The target is the tRNA threonylcarbamoyladenosine biosynthesis protein TsaE from Gammaproteobacteria.

Target sequence: MPTLLKEKLLDSEQTVLFGKRLSQVCDVATCIYLHGTLGAGKTTLTRGFIQGLGHVGNVKSPTYTLVEPYELSKWQVYHFDLYRLSDPEELEFMGIRDYFGDTSHCLVEWPEKGVGFLPEPDIDLTIAYVGEQREITLQANTDVGLRVLEQL

Starting minibinder: GERERLNREGFALYKEAYEAGAVARMSMSFKVKAMQILYNPDNTEEQLRDLIPEIKAAIEAVRAQ

A model of the two together, with the target as the first chain:
């Protein structure tokens, strides 16, 4: 079973739709780290994910508030943006691990800012520009992640 | 200024709360609120002055046992 999946996304609409597809196959609590440059589509994908789980409304990156919670019918979703994190040790005393419960999905933008103090994600997801399109790469790191990739 | 001083105090108290085992006893809603305030560069003195006593109370509750 391959631990890696790649897919090309033509535009932001396809990025939203991919986020929705991803949410539909996360049938247990899933932790996803989102990699990519500013504007690559991390928040756009996250919007699709959270809206796919029933959220009505906009989804903005919590760049200035660190975390945004979404209380949905079956799931808690915590959307993190670590861009402004200056000292990754802060994740430890914030109790970052408490957010990764049995009924919560976690989507973490800019996880490289927390290196050394973040838990292993189920999926490392990278969005990169390829011309005017994007290429999304999913790397499964756990059995949960493998099941997600199998169902995509 | 005063906002920055209060923000540093809030971070230090939250770290102390973690080391004392108080963060593990906080509700998830309080943890989210504390992080949203402490990390927001546009927070206010009022938000910080309201938050700091709650963190202190959590520390005191754990240490009173």
């Amino acid at each position: 079973m391959p631990t890696l999946l790649k897919e090309k996304l033509l535009d932001s609409e396809q990025t939203v739709l991919f986020g929705k597809r991803l949410s539909q196959v996360c049938d247990v609590a899933t932790c996803i780290y989102l990699h990519g440059t500013l504007g690559a589509g991390k928040t756009t994908l996250t919007r699709g994910f959270i809206q796919g789980l029933g959220h009505v409304g906009n989804v903005k990156s919590p760049t200035y508030t660190l975390v945004e919670p979404y209380e949905l019918s079956k799931w808690q979703v915590y959307h993190f943006d670590l861009y402004r994190l200056s000292d990754p040790e802060e994740l430890e005393f914030m109790g970052i691990r408490d957010y990764f419960g049995d009924t919560s999905h976690c989507l973490v933008e800019w996880p490289e800012k927390g290196v050394g103090f973040l838990p292993e994600p189920d999926i490392d997801l990278t969005i990169a520009y390829v011309g005017e399109q994007r290429e999304i790469t999913l790397q499964a790191n756990t059995d949960v992640g493998l099941r997600v990739l199998e169902q995509l | 200024g005063e906002r920055e001083r209060l923000n540093r105090e809030g971070f230090a108290l939250y770290k102390e709360a973690y080391e004392a085992g108080a963060v593990a006893r906080m509700s998830m809603s309080f943890k989210v609120k504390a992080m949203q305030i402490l990390y927001n560069p546009d927070n206010t003195e009022e938000q910080l002055r309201d938050l700091i006593p709650e963190i202190k109370a959590a520390i005191e509750a754990v240490r009173a046992q």

All structures and shifts in binding described here are computed predictions, unconfirmed by measurement.

The first trial makes R8A in the binder's first helix and K56R in its third. Neither original residue keeps a contact with the target. Predicted binding is essentially unchanged, and the starting design remains the current lead. The replacements also stay clear of the target, which probably explains the tolerance.

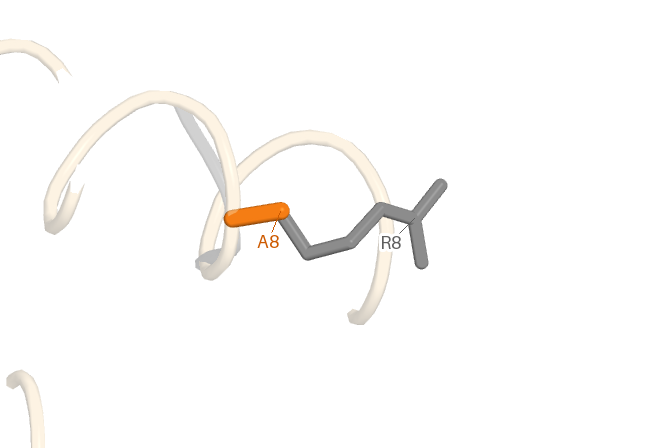
R8A, with the old side chain gray and the new one orange; target residues, blue in other close-ups, are too distant to be drawn. The close-ups each come from a single predicted structure, whose polar contacts are dashed; the text follows the consensus of the predictions, so the two can differ.

The second trial pairs Y39H, in the second helix, with P41D in the following loop. The binder's Tyr39 lies against target Leu66, Leu85, Glu90 and Met94 and hydrogen-bonds to Glu90, while Pro41 rests on target Tyr64. Predicted binding is greatly reduced. His39 retains only Leu66, and Asp41 trades Tyr64 for a salt bridge with target Arg84. The charge pair apparently cannot make up for the lost nonpolar packing.

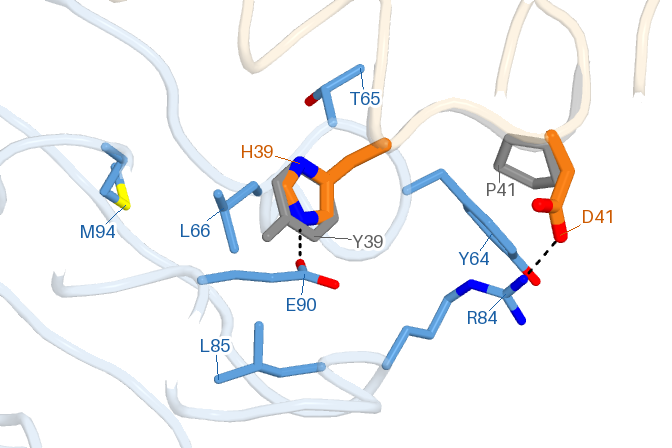
Y39H and P41D among target Tyr64, Leu66, Arg84, Leu85, Glu90 and Met94.

Next come Y14V and L38F. In the binder's first helix, Tyr14 touches target Phe93 and Met94; in its second, Leu38 has no lasting target partner. The variant outperforms the current lead in silico, and both changes are carried forward. Val14 keeps the tyrosine's partners, and Phe38 reaches Met94 as Tyr39 lets go of it. Binder Lys31 and Val32 also gain backbone hydrogen bonds to target Tyr99. A better fit around the methionine is plausible, though neither change can be credited alone.

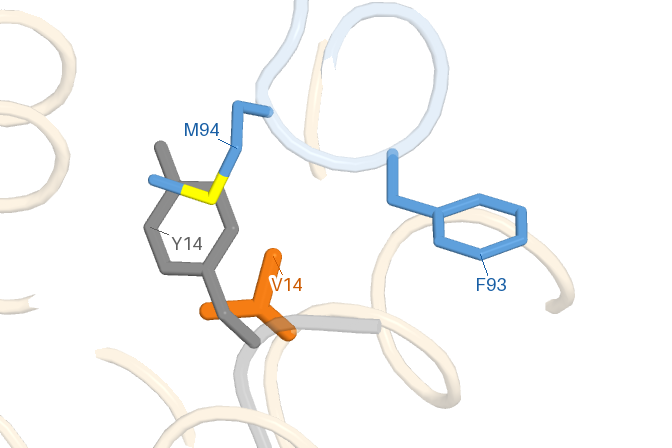
Y14V beside target Phe93 and Met94.

The fourth trial introduces V32Q and P41V. The binder's Val32, in the second helix, sits against target Pro69 and Tyr99, and Pro41 against target Tyr64. This pair underperforms by a wide margin in silico. Both replacements keep those neighbors, and Gln32 adds a hydrogen bond to target Tyr78, but the backbone bonds from binder positions 31 and 32 to Tyr99 disappear. Burying a polar amide may be costly, as may giving up proline's rigidity.

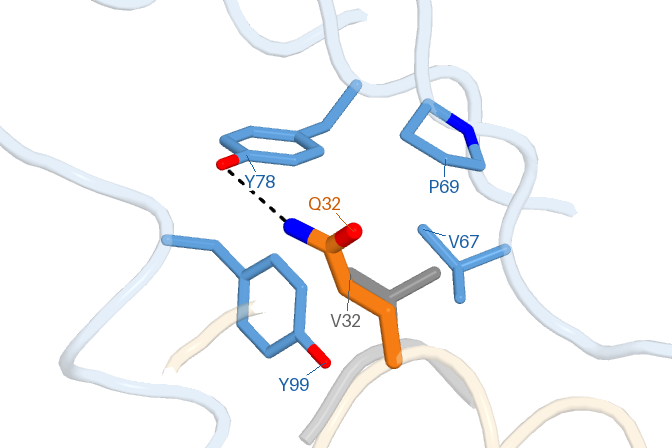
V32Q with target Val67, Pro69, Tyr78 and Tyr99.

V23T and P41F alter two binder loops. Val23 only grazes target Phe93, Met94, Gly95 and Asp98, while Pro41 meets target Tyr64. Predicted binding is sharply reduced. Thr23 holds no contact, Phe41 lies against target Arg84 instead, and binder Asn40 loses its backbone hydrogen bond with Tyr64. Proline may help shape this loop for the target, although the polar threonine could share the blame.

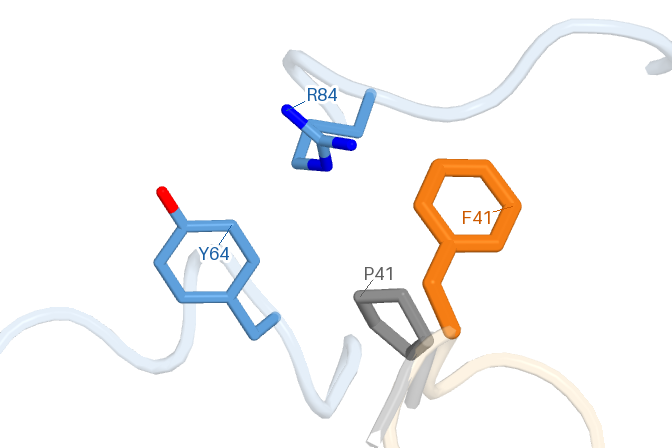
P41F with target Tyr64 and Arg84.

The sixth trial combines A24K with F38I. The binder's loop residue Ala24 brushes target Asp98, and Phe38 leans on target Met94. Predicted binding is reduced. Neither new side chain engages the target: the lysine forms no salt bridge, and the shorter, branched isoleucine seems unable to reach the methionine.

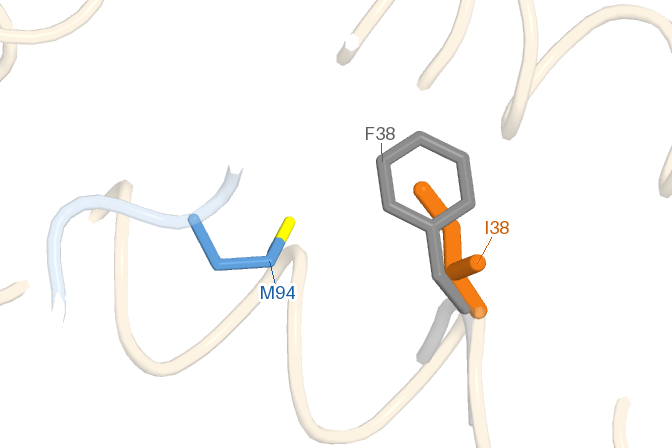
F38I near target Met94.

V23M and A34G replace binder residues at the fringe of the interface. Val23 skims the target around Phe93 and Gly95, and Ala34, in the second helix, skims target Met94. The variant underperforms heavily in silico. Neither replacement makes a steady contact, and the binder shifts, losing its backbone bonds to target Tyr99 and the contact of Phe38 with Met94. Glycine may loosen the helix, or the longer methionine may fit poorly.

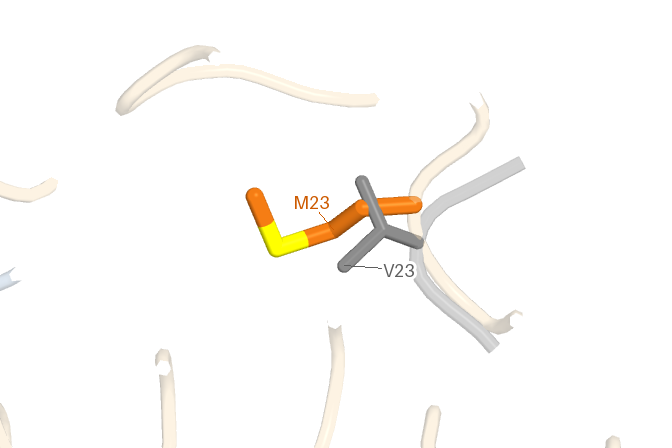
V23M, with the old binder laid onto the new pose and no target residue near enough to draw.

The eighth trial places M28Y and Q36P in the second helix. Binder Met28 contacts target Tyr78, Asp98 and Tyr99, while Gln36 touches target Thr65 and hydrogen-bonds to Glu68 and the Val67 backbone. Predicted binding is greatly reduced. The binder can no longer be placed reliably, so its new contacts are unknown. Proline is a likely cause, since it disrupts helices and cannot supply glutamine's hydrogen bonds, but the bulky tyrosine may contribute.

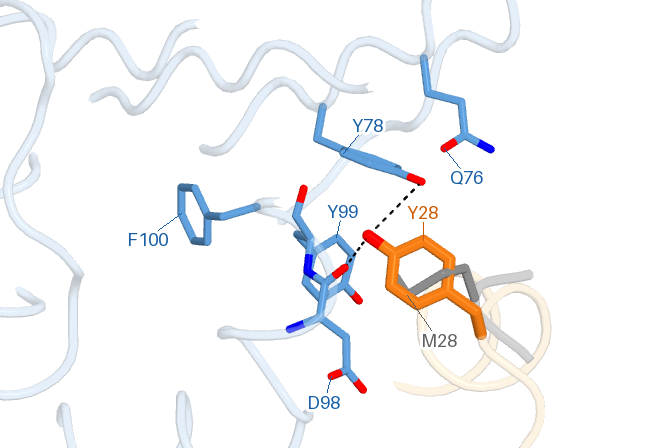
M28Y with target Tyr78, Asp98 and Tyr99.

K31N and V32L change adjacent residues of the same helix. Binder Lys31 forms a salt bridge with target Asp98, Val32 touches target Pro69 and Tyr99, and both make backbone bonds to Tyr99. In silico, the result underperforms severely. Leu32 preserves the valine's contacts and adds target Val67, whereas Asn31 merely brushes target Met94 and Tyr99. Binder Gln36 also loses its bond to target Glu68. The missing salt bridge is the likeliest explanation, asparagine being short and uncharged.

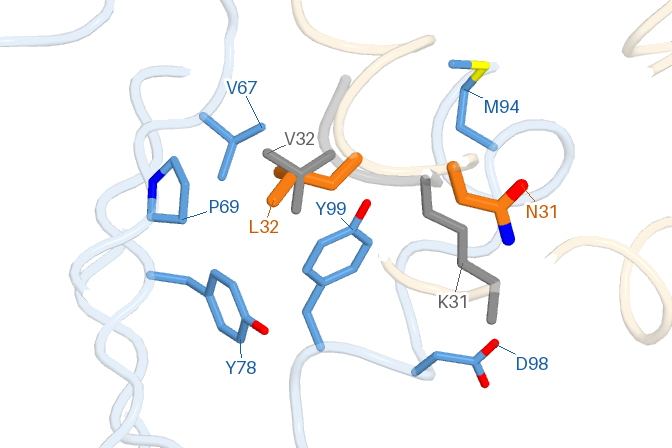
K31N and V32L facing target Val67, Pro69, Asp98 and Tyr99.

The tenth trial makes V14M and Y39F. Binder Val14 touches target Phe93 and Met94; Tyr39 lies against target Leu66, Leu85 and Glu90, with a hydrogen bond to the glutamate. Predicted binding is improved, and this variant becomes the current lead. Met14 contacts only Met94, while Phe39 gives up the hydrogen bond, keeps the packing and regains Met94. Binder Asn40 now rests against target Tyr64 in place of their backbone bond. The tyrosine hydroxyl appears dispensable in this largely nonpolar site, though the gain could come from either change.

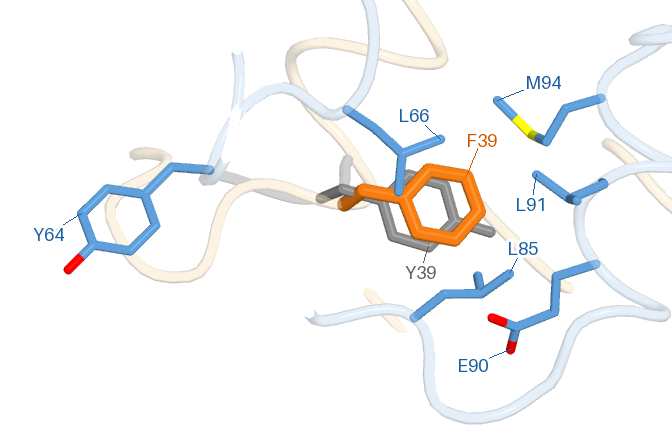
Y39F among target Leu66, Leu85, Glu90 and Met94.

V23F and F39H follow. The binder's Val23 makes only glancing contact, whereas Phe39 nestles among target Leu66, Leu85, Glu90 and Met94. The pair underperforms the current lead in silico. Phe23 settles against target Phe93, Met94 and Gly95. His39 keeps Leu66 and Met94 and hydrogen-bonds to Glu90 but loses Leu85, and binder Val32 loses its bond to target Tyr99. As in the second trial, a smaller, more polar ring seems a poor match for the leucines.

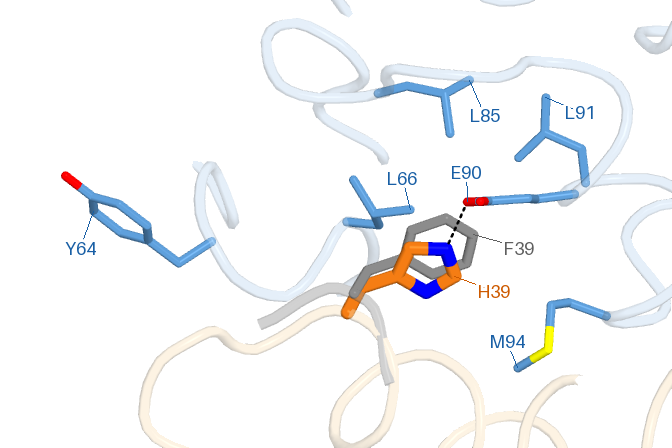
F39H with target Leu66, Leu85, Glu90 and Met94.

The twelfth trial joins Q36Y to F39L. Binder Gln36 touches target Thr65 and bonds to Val67 and Glu68, and Phe39 occupies the site around target Leu66 and Leu85. A large reduction in predicted binding follows. Tyr36 keeps Thr65 without the hydrogen bonds, and Leu39 reaches only target Leu66 and Glu90. Binder Met35 parts from target Met94, and the following loop from target Tyr64. Hydrophobic character alone apparently cannot replace the amide's bonding and the ring's breadth.

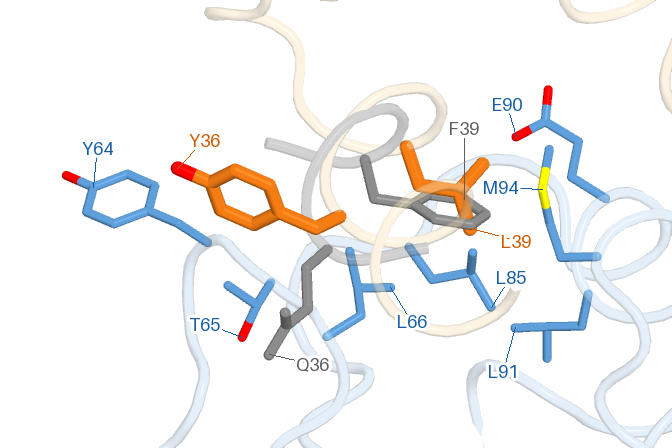
Q36Y and F39L beside target Tyr64, Thr65, Leu66, Leu85 and Glu90.

F11M and M14R lie in the binder's first helix, where Phe11 contacts target Glu90 and Met94, and Met14 also meets Met94. Predicted binding is reduced. Arg14 keeps Met94 and forms a salt bridge with Glu90, but Met11 scarcely reaches the glutamate, and binder Met35, Phe38 and Phe39 all lose Met94. Again, a new charge pair seems worth less than the nonpolar packing lost alongside it.

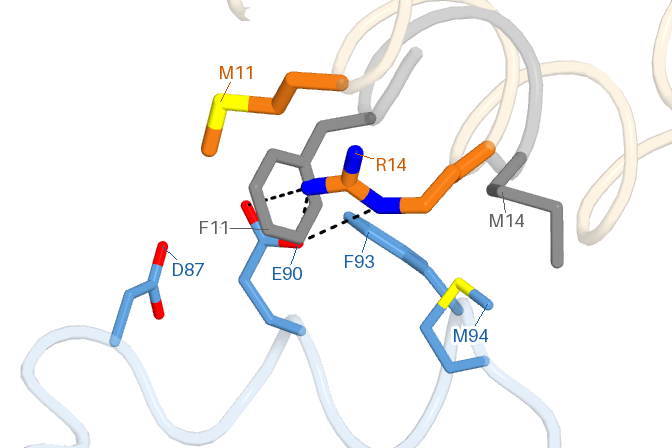
F11M and M14R near target Asp87, Glu90, Phe93 and Met94.

The fourteenth trial makes K31E and N40D. Binder Lys31 pairs with target Asp98 and makes a backbone bond to Tyr99, while Asn40 touches target Tyr64. The variant underperforms drastically in silico. No dependable arrangement of the complex emerges, but repulsion between the new Glu31 and Asp98 is a reasonable inference.

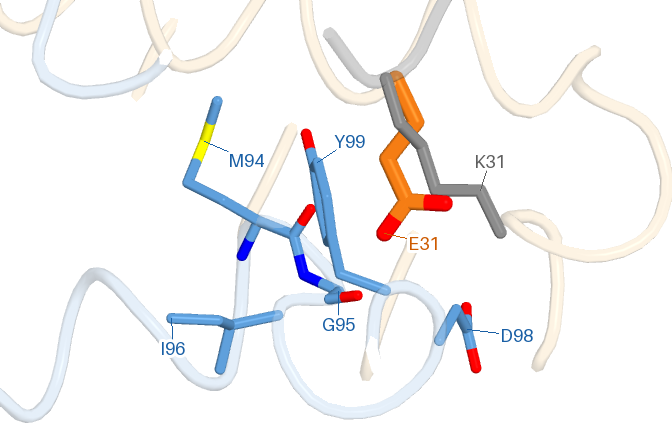
K31E, with the variant laid onto the earlier design's pose, near target Met94, Asp98 and Tyr99.

Y18G and M28V involve the first and second helices. Binder Tyr18 lies against target Glu92 and Phe93 and hydrogen-bonds to Glu92; Met28 meets target Asp98 and Tyr99. Predicted binding is strongly reduced. Gly18 contacts nothing on the target, and Val28 keeps Tyr99 while exchanging Asp98 for target Tyr78. Removing the tyrosine probably matters, and both replacements are also less suited to a helix.

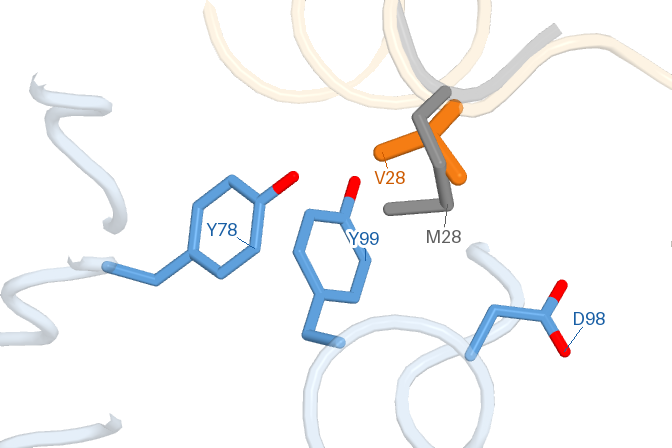
M28V with target Tyr78, Asp98 and Tyr99.

The sixteenth trial tests F38Y and P41S, where binder Phe38 rests on target Met94 and Pro41 on target Tyr64. Predicted binding is about the same, so the current lead stays. Tyr38 holds Met94, and Ser41 only brushes target Arg84. Binder Met35 gains contact with target Ile96, and Phe39 with target Leu91, perhaps offsetting the lost proline contact. Proline at position 41 therefore appears not to be essential.

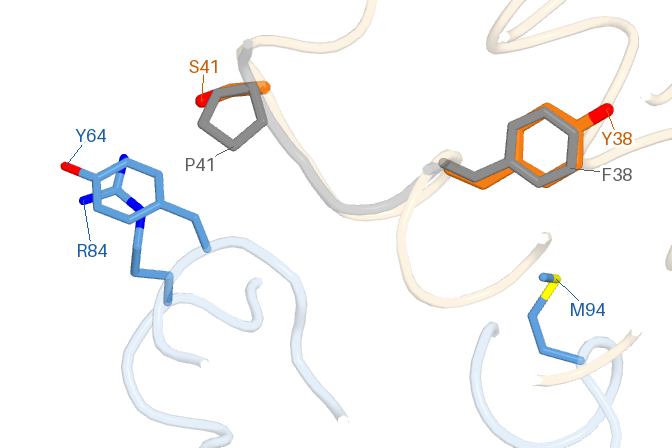
F38Y and P41S with target Tyr64, Arg84 and Met94.

The best design is the lead from the tenth trial. It carries Y14M, L38F and Y39F relative to the starting design, which it far outperforms in silico, and its interface is predicted with confidence.

Final minibinder: GERERLNREGFALMKEAYEAGAVARMSMSFKVKAMQIFFNPDNTEEQLRDLIPEIKAAIEAVRAQ

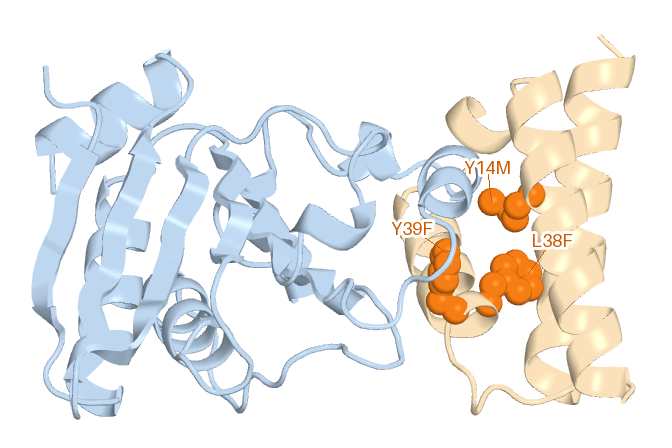
The whole final complex, with the target pale blue, the binder pale orange and side chains that differ from the start as orange spheres.

The predictions favor a binder that surrounds target Met94 with nonpolar side chains, here Phe11, Met14, Met35, Phe38 and Phe39. Binder position 38 appears to want an aromatic ring, either phenylalanine or tyrosine, and position 39 a ring broad enough to span target Leu66 and Leu85. Around this core, they favor keeping the binder's polar anchors: Lys31 for target Asp98, Gln36 for target Val67 and Glu68, and Tyr18 for target Glu92 and Phe93. Nonpolar binder residues at positions 28 and 32 cover target Tyr99, while the loop at position 41 accepts proline or, in the one pairing tried, serine.

Because the changes come in pairs, these individual preferences remain inferences. The predictions weigh against histidine or leucine at binder position 39, loss of the positive charge at 31, glycine or proline within the contacting helices, and new salt bridges or hydrogen bonds gained at the expense of nonpolar packing.